Biochemist: The target is an X8 domain-containing protein from Magnoliopsida: MANKAALALPLWLLLLSFTSETLLMVHGQEQKTWCVAKPSTEAAALQGILDYACSQVDCSIMEKGCPCSLPDNLINRASIAMNLYYQANGRNRWNCIFRNSALVVVTDPSYGKCIYA

The starting antibody Fv is: VH: QVQLVESGGGVVRPGRSLRLSCAASGFTFSDHDMNWVRQAPGKGLEWVAYIDSIVSSKYYRDSVKGRFTISRDDSKNTLYLQMNSLRTEDTAVYYCARSPGTGFGPEPTDLAMDVWGLGTTVTVSS VL: DIVMTQSPLSLSVTPGEPASISCRSSQSPNPYVLNFYVDWYLQKPGHSPQLLIYLDEFRASGVPDRFSGSGSGTEYTLKISRVEAEDVGVYYCMQNSDYPYTFGQGTKLEIK

In silico complex, binder last:
Amino acid sequence: MANKAALALPLWLLLLSFTSETLLMVHGQEQKTWCVAKPSTEAAALQGILDYACSQVDCSIMEKGCPCSLPDNLINRASIAMNLYYQANGRNRWNCIFRNSALVVVTDPSYGKCIYA
Amino acid sequence: QVQLVESGGGVVRPGRSLRLSCAASGFTFSDHDMNWVRQAPGKGLEWVAYIDSIVSSKYYRDSVKGRFTISRDDSKNTLYLQMNSLRTEDTAVYYCARSPGTGFGPEPTDLAMDVWGLGTTVTVSS
Amino acid sequence: DIVMTQSPLSLSVTPGEPASISCRSSQSPNPYVLNFYVDWYLQKPGHSPQLLIYLDEFRASGVPDRFSGSGSGTEYTLKISRVEAEDVGVYYCMQNSDYPYTFGQGTKLEIK
């Protein structure tokens, strides 16, 4: 939402525009999202998700010695796997349902050297 | 023909128990999460309980916790609701309802209730 | 518990004309977490409920394309482009994102 010279924008941030369709964004960039496991998800569901997702996409980033191999616990592994699946299928909302065990988040969940896809 | 048929309703006094059954046919029952939903006379729908098909995790509305138990027997294709310590406010038609298939594929259907039974009536009165 | 508030609670429509039913959730959207899913059900007089719309916008199997759903954040809408006599009944929205799952109070649709 650019304004005349007198407005800040930068400040504002600008703030970013249009609204519904383009409020913040003159800004013509779509907001990237990620799919991560809910903290409360039970282990059997996490295992099922991990097995399913890794049967559909390449989960090698979680192999021993690779950037996403740690921490080595089921919820971390399932989150990485469900996000790999979600991104590979075009980030559709329904590709992040996983029996209501996942969240669609707008903040990059990467940590350390593990960069979420 | 996918079908759910409830039974076990009746008229009882407060404090008593009833066990509802829901017989499933025409689909692989063990692949589906299941729900109980009730409707008091002249009122709207109210979700009661849910059981998943994988680990049989159970969820309840607060007003029935500790009194009702949802369970399933996949070998008999049957969903159950054990209702203890019944109260007059539990008077309703009780429906069983199926959630669609497994949630891990590309189909966006896992959370809805796509098949409903005809209902069984529970009346709790003095 | 998330409260789902429907509007209007009663609707009288001339056959062939459109109808619109809204459903508002009591929870403000979390700007960092985009999950919230609404289904729509129809209960015809004397019958069990039937699924019309799931995940805000997808029609269930066998549902005519005159039914459509939309929404985001706290506001969700069911539209019927041309009401027919068979559409009479009570329409319920339901959220199934957080336990306990909760229905709206229902909107009765009648034919004028």

Structural biologist: Every structure and effect on binding here is computed, not measured.

Biochemist: Numbering each chain sequentially, what would you expect from VL N35->D?

Structural biologist: Expect much weaker binding. In CDR-L1, the asparagine hydrogen-bonds to the target backbone at A102 and V104. Aspartate adds a charge and lacks the amide's hydrogen-bond donor, which may be why no reliable complex emerges.

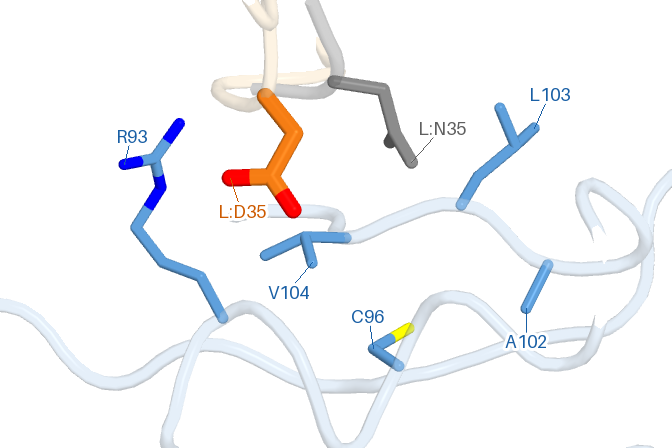
VL N35->D, with the old side chain gray, the new one orange, and target residues including A102, L103 and V104 blue. These views use one predicted model apiece and draw its polar contacts as dashes; the text counts only contacts that most of the models share.

Biochemist: Which binds more tightly, VL L34->F + N35->H or the parent sequence?

Structural biologist: The parent, by a wide predicted margin. Its VL L34 pairs backbone to backbone with target V104 and rests against V106. Two rings may crowd this stretch, but the design cannot be placed with confidence, and neither mutation can be singled out.

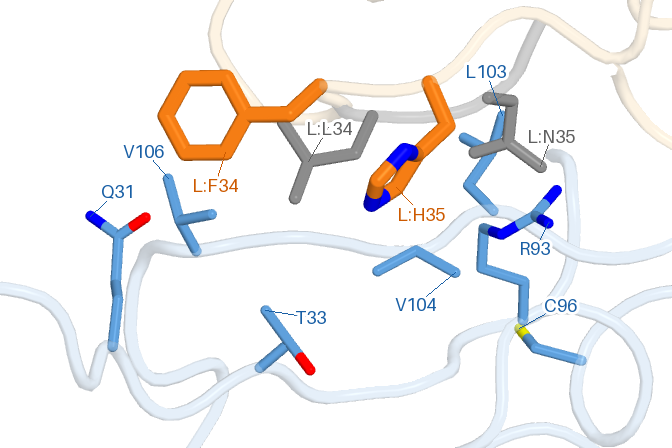
VL L34->F + N35->H beside target L103, V104 and V106.

Biochemist: Is VH L111->G + VL N35->D a stronger binder?

Structural biologist: No, it is predicted to be far weaker, with no dependable binding geometry. Glycine removes a CDR-H3 side chain that lies against target I97 and N100. The aspartate is already very damaging alone, so glycine's share is unclear.

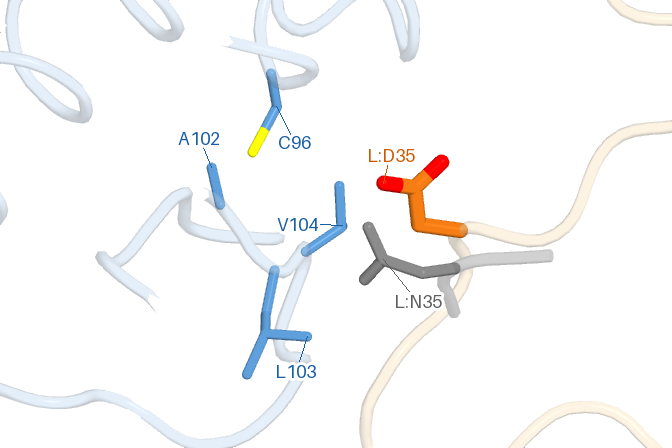
VL N35->D near target C96, A102, L103 and V104.

Biochemist: How does VH F104->N look?

Structural biologist: Poor; modelled binding deteriorates. This CDR-H3 phenylalanine nestles among target G48, I49, Y52, F98 and R99. Asparagine only grazes Y52, and is probably too small and polar for that largely hydrophobic patch.

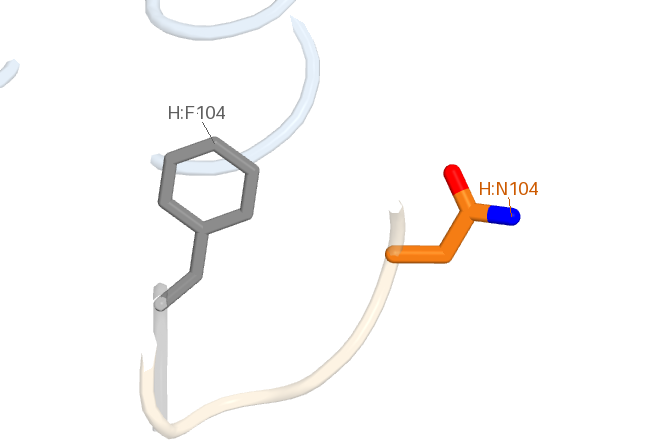
VH F104->N, with the old binder laid onto the new pose.

Biochemist: Is VL V33->F + L34->Y worse than the parent sequence?

Structural biologist: Yes, in the prediction. Both CDR-L1 positions keep their contacts, VL F33 adds target V105, and the CDR-H3 backbone gains hydrogen bonds to target Y85 and W94. However, VH F104 loses target G48 and VH L111 loses target I97, so the larger rings may shift the overall fit.

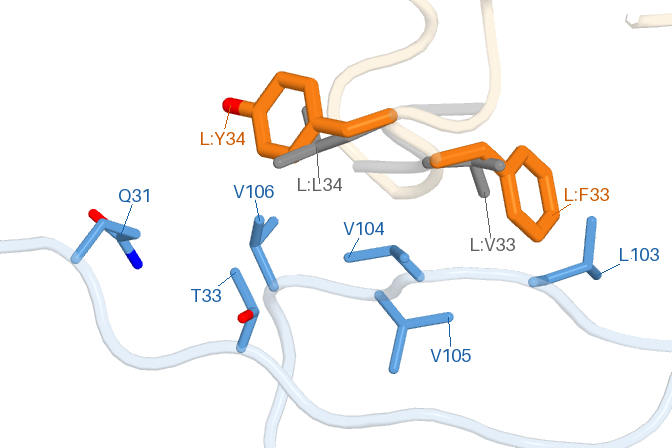
VL V33->F + L34->Y along target L103 to V106.

Biochemist: What should I expect from VH L111->V?

Structural biologist: Expect weaker binding. Leucine reaches target I97 and N100, whereas valine just brushes N100. Being hydrophobic seems insufficient without the length.

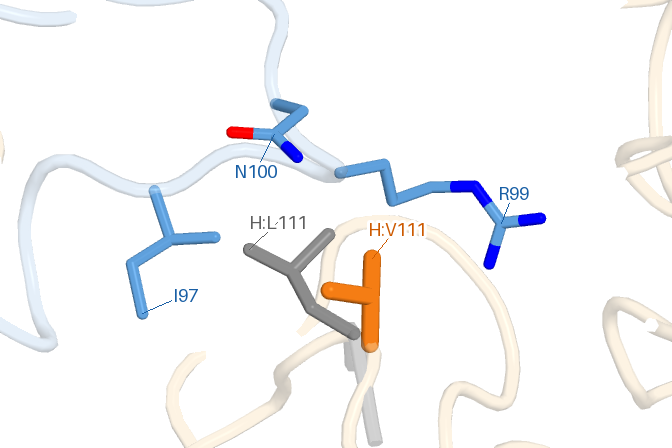
VH L111->V with target I97, R99 and N100.

Biochemist: Compare VL F36->Y with the parent sequence: which binds better?

Structural biologist: The parent is predicted to. This CDR-L1 phenylalanine only skims target R93, and tyrosine makes no lasting contact. The contacts don't explain the loss.

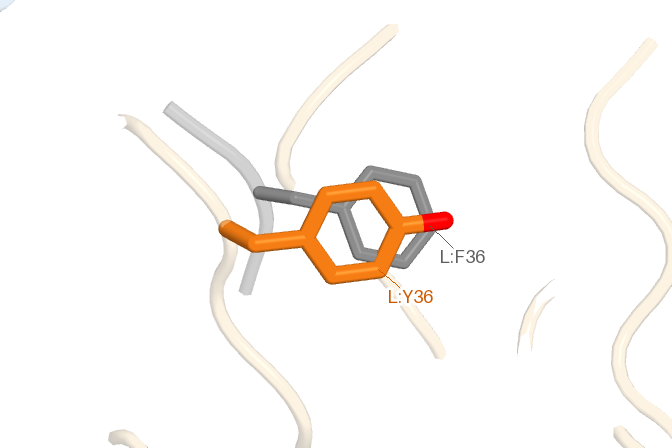
The site of VL F36->Y.

Biochemist: Does VL N35->S make a stronger binder?

Structural biologist: No, a weaker one, as modelled. Serine gives up the hydrogen bonds to target A102 and V104 for a glancing contact with R93. VL Y32 and L34 also lose their backbone pairing with target V106 and V104, suggesting that asparagine holds the loop in register.

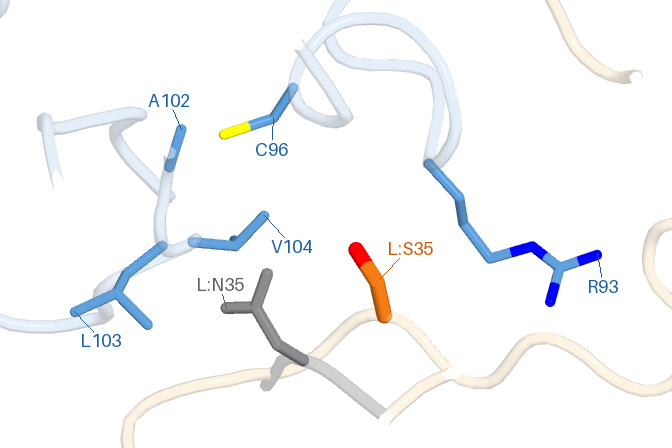
VL N35->S with target R93, A102 and V104.

Biochemist: How does VH V55->I + E107->S look?

Structural biologist: Promising: predicted binding improves, and this becomes the parent sequence. In CDR-H2, isoleucine extends valine's contact with target A44 to A45. In CDR-H3, a glutamate with no stable partner becomes a serine lightly touching target W94 and I97, while VH F104 loses target R99. Fuller packing or less charge near hydrophobic residues could each account for the gain.

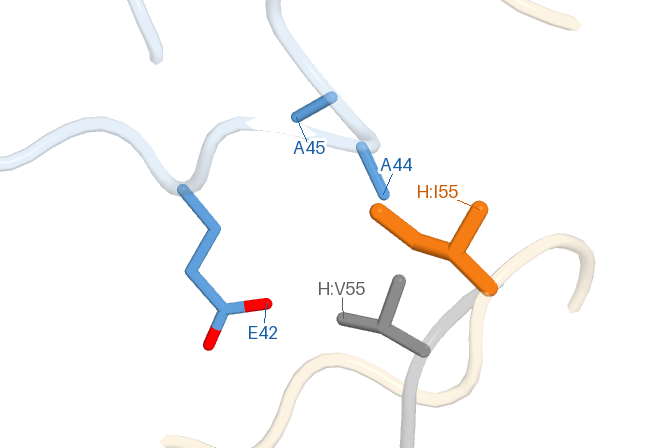
VH V55->I beside target E42, A44 and A45.

Biochemist: Is VH S107->E + VL N35->D worse than that parent?

Structural biologist: Yes, predicted binding is far worse, and no trustworthy complex forms. The design removes the serine near target W94 and I97 and the amide that bonds to the target backbone. Given its effect alone, aspartate is the likelier cause.

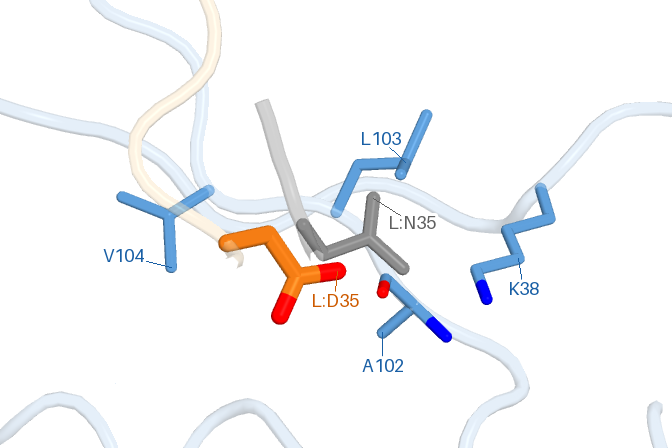
VL N35->D with target K38, A102, L103 and V104.

Biochemist: What would you expect with VH P108->W?

Structural biologist: Weaker binding is expected. This CDR-H3 proline sits against target W94, which tryptophan hardly reaches. VL L55 also loses W94, and VL Y37 trades target I97 for R93. Proline's compact, rigid ring may help seat the loop.

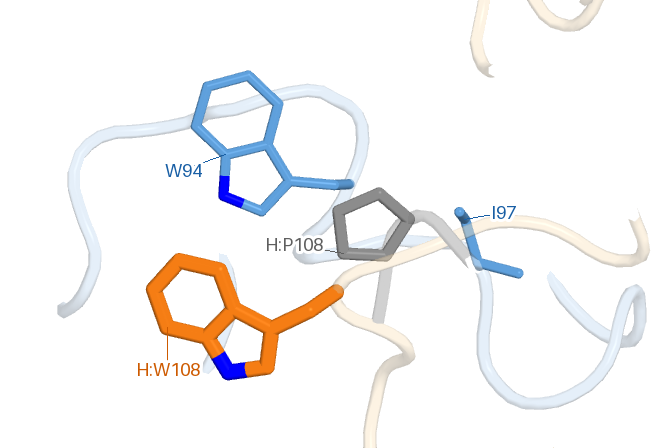
VH P108->W near target W94 and I97.

Biochemist: Which binds more tightly, VH F104->W or the parent sequence?

Structural biologist: The tryptophan design is predicted to, so it becomes the parent. Before the mutation, phenylalanine contacts target A45, G48 and I49. Tryptophan keeps those and reaches Y52 and R99, so its larger ring probably fills the patch better.

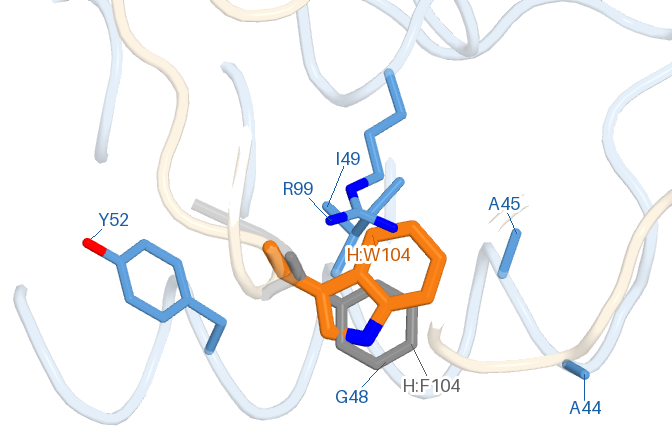
VH F104->W among target A45, G48, I49, Y52 and R99.

Biochemist: Is VL N35->V a stronger binder?

Structural biologist: No, its computed binding is weaker. Valine leans on target R93 and V104, but its side chain cannot hydrogen-bond. VL L34 loses its pairing with target V104, and VL Y32 its packing against V106. Hydrophobic contact apparently cannot replace the amide.

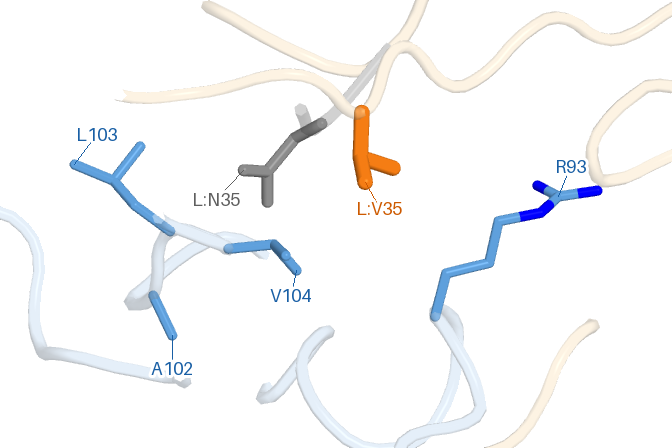
VL N35->V with target R93, A102, L103 and V104.

Biochemist: How does VH G101->S + G103->P look?

Structural biologist: Poor; predicted binding declines. In CDR-H3, serine turns a faint contact with target R99 into a hydrogen bond. Proline, though, loses the backbone bond from VH G103 to R99 and only grazes target Y52. VH I55 also slips off target E42 and A45, and VL L55 stops packing against R93. The loop may need glycine's flexibility, at either position or both.

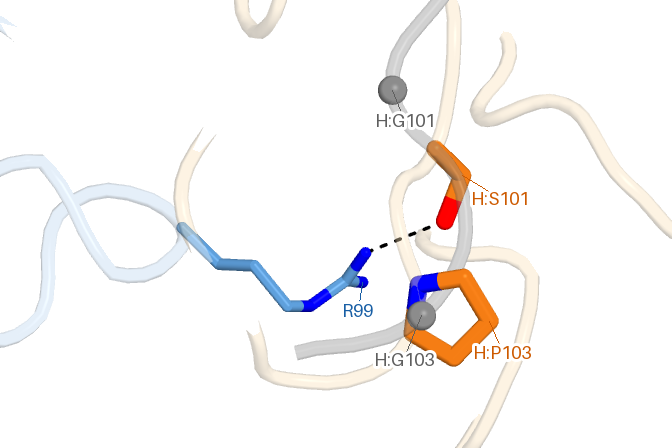
VH G101->S + G103->P beside target R99.

Biochemist: Is VL D98->H worse than the parent sequence?

Structural biologist: No, they are predicted to be comparable, and the parent stays. This CDR-L3 aspartate has no consistent target contact, and histidine merely brushes target N100, which fits a peripheral position.

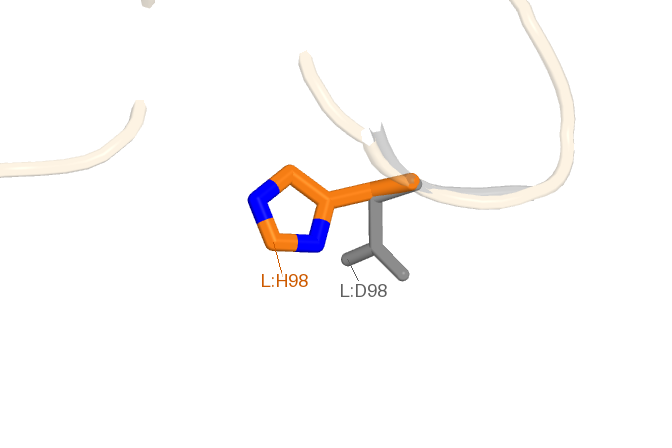
The site of VL D98->H.

Biochemist: What would you expect from VH L111->T?

Structural biologist: Expect weaker binding. Leucine now lies against target I97, R99 and N100, while threonine scarcely meets N100. VH D110 picks up target I97, apparently without compensating. Like valine, threonine is probably too short.

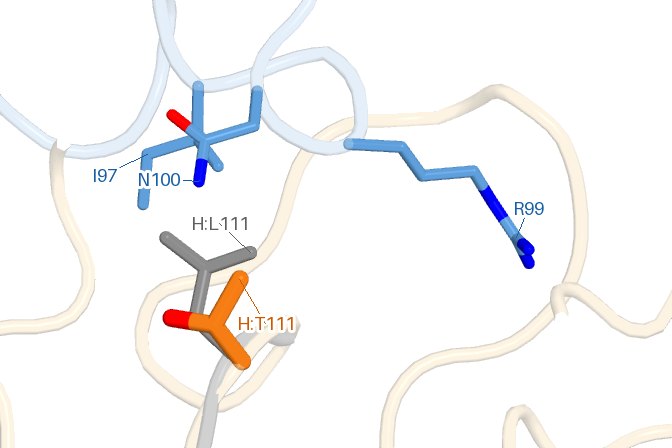
VH L111->T with target I97, R99 and N100.

Biochemist: Which design is best overall?

Structural biologist: The one carrying VH V55->I + F104->W + E107->S, with VL unchanged. Its interface is modelled confidently, and it is predicted to bind far better than the start. Its sequence is: VH: QVQLVESGGGVVRPGRSLRLSCAASGFTFSDHDMNWVRQAPGKGLEWVAYIDSIISSKYYRDSVKGRFTISRDDSKNTLYLQMNSLRTEDTAVYYCARSPGTGWGPSPTDLAMDVWGLGTTVTVSS VL: DIVMTQSPLSLSVTPGEPASISCRSSQSPNPYVLNFYVDWYLQKPGHSPQLLIYLDEFRASGVPDRFSGSGSGTEYTLKISRVEAEDVGVYYCMQNSDYPYTFGQGTKLEIK

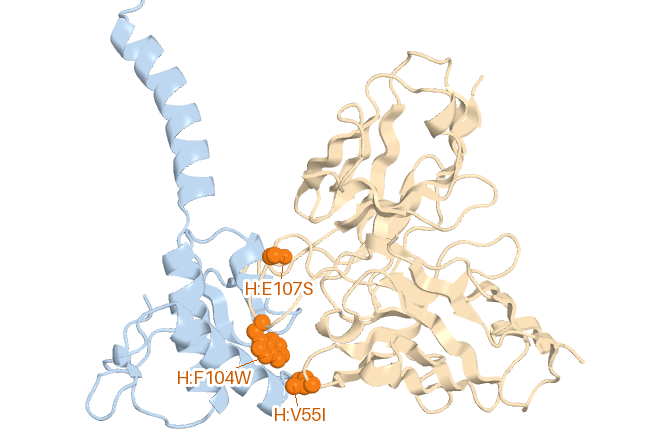
The final complex, with the target pale blue, the binder pale orange, and the side chains changed from the start as orange spheres.

Biochemist: So what does this target want from a binder?

Structural biologist: The predictions favor a CDR-L1 that pairs with the target backbone from A102 to V106, through the backbones of VL Y32 and L34 and an asparagine at VL 35. In CDR-H3, they favor a large aromatic at VH 104 against the target helix, with tryptophan the best tried, proline at VH 108 against target W94, and leucine's reach at VH 111. Isoleucine at VH 55 and serine at VH 107 are supported only as a pair.

Acidic side chains meet the target's arginines, VH D33 at R99 and VL D56 and E57 at R93, though no mutation tests them. The predictions argue against replacing VL N35, shortening VH 104 or 111, and putting tryptophan at VH 108 or tyrosine at VL 36. They also disfavor aromatics at both VL 33 and 34, and exchanging VH G101 and G103 together for serine and proline.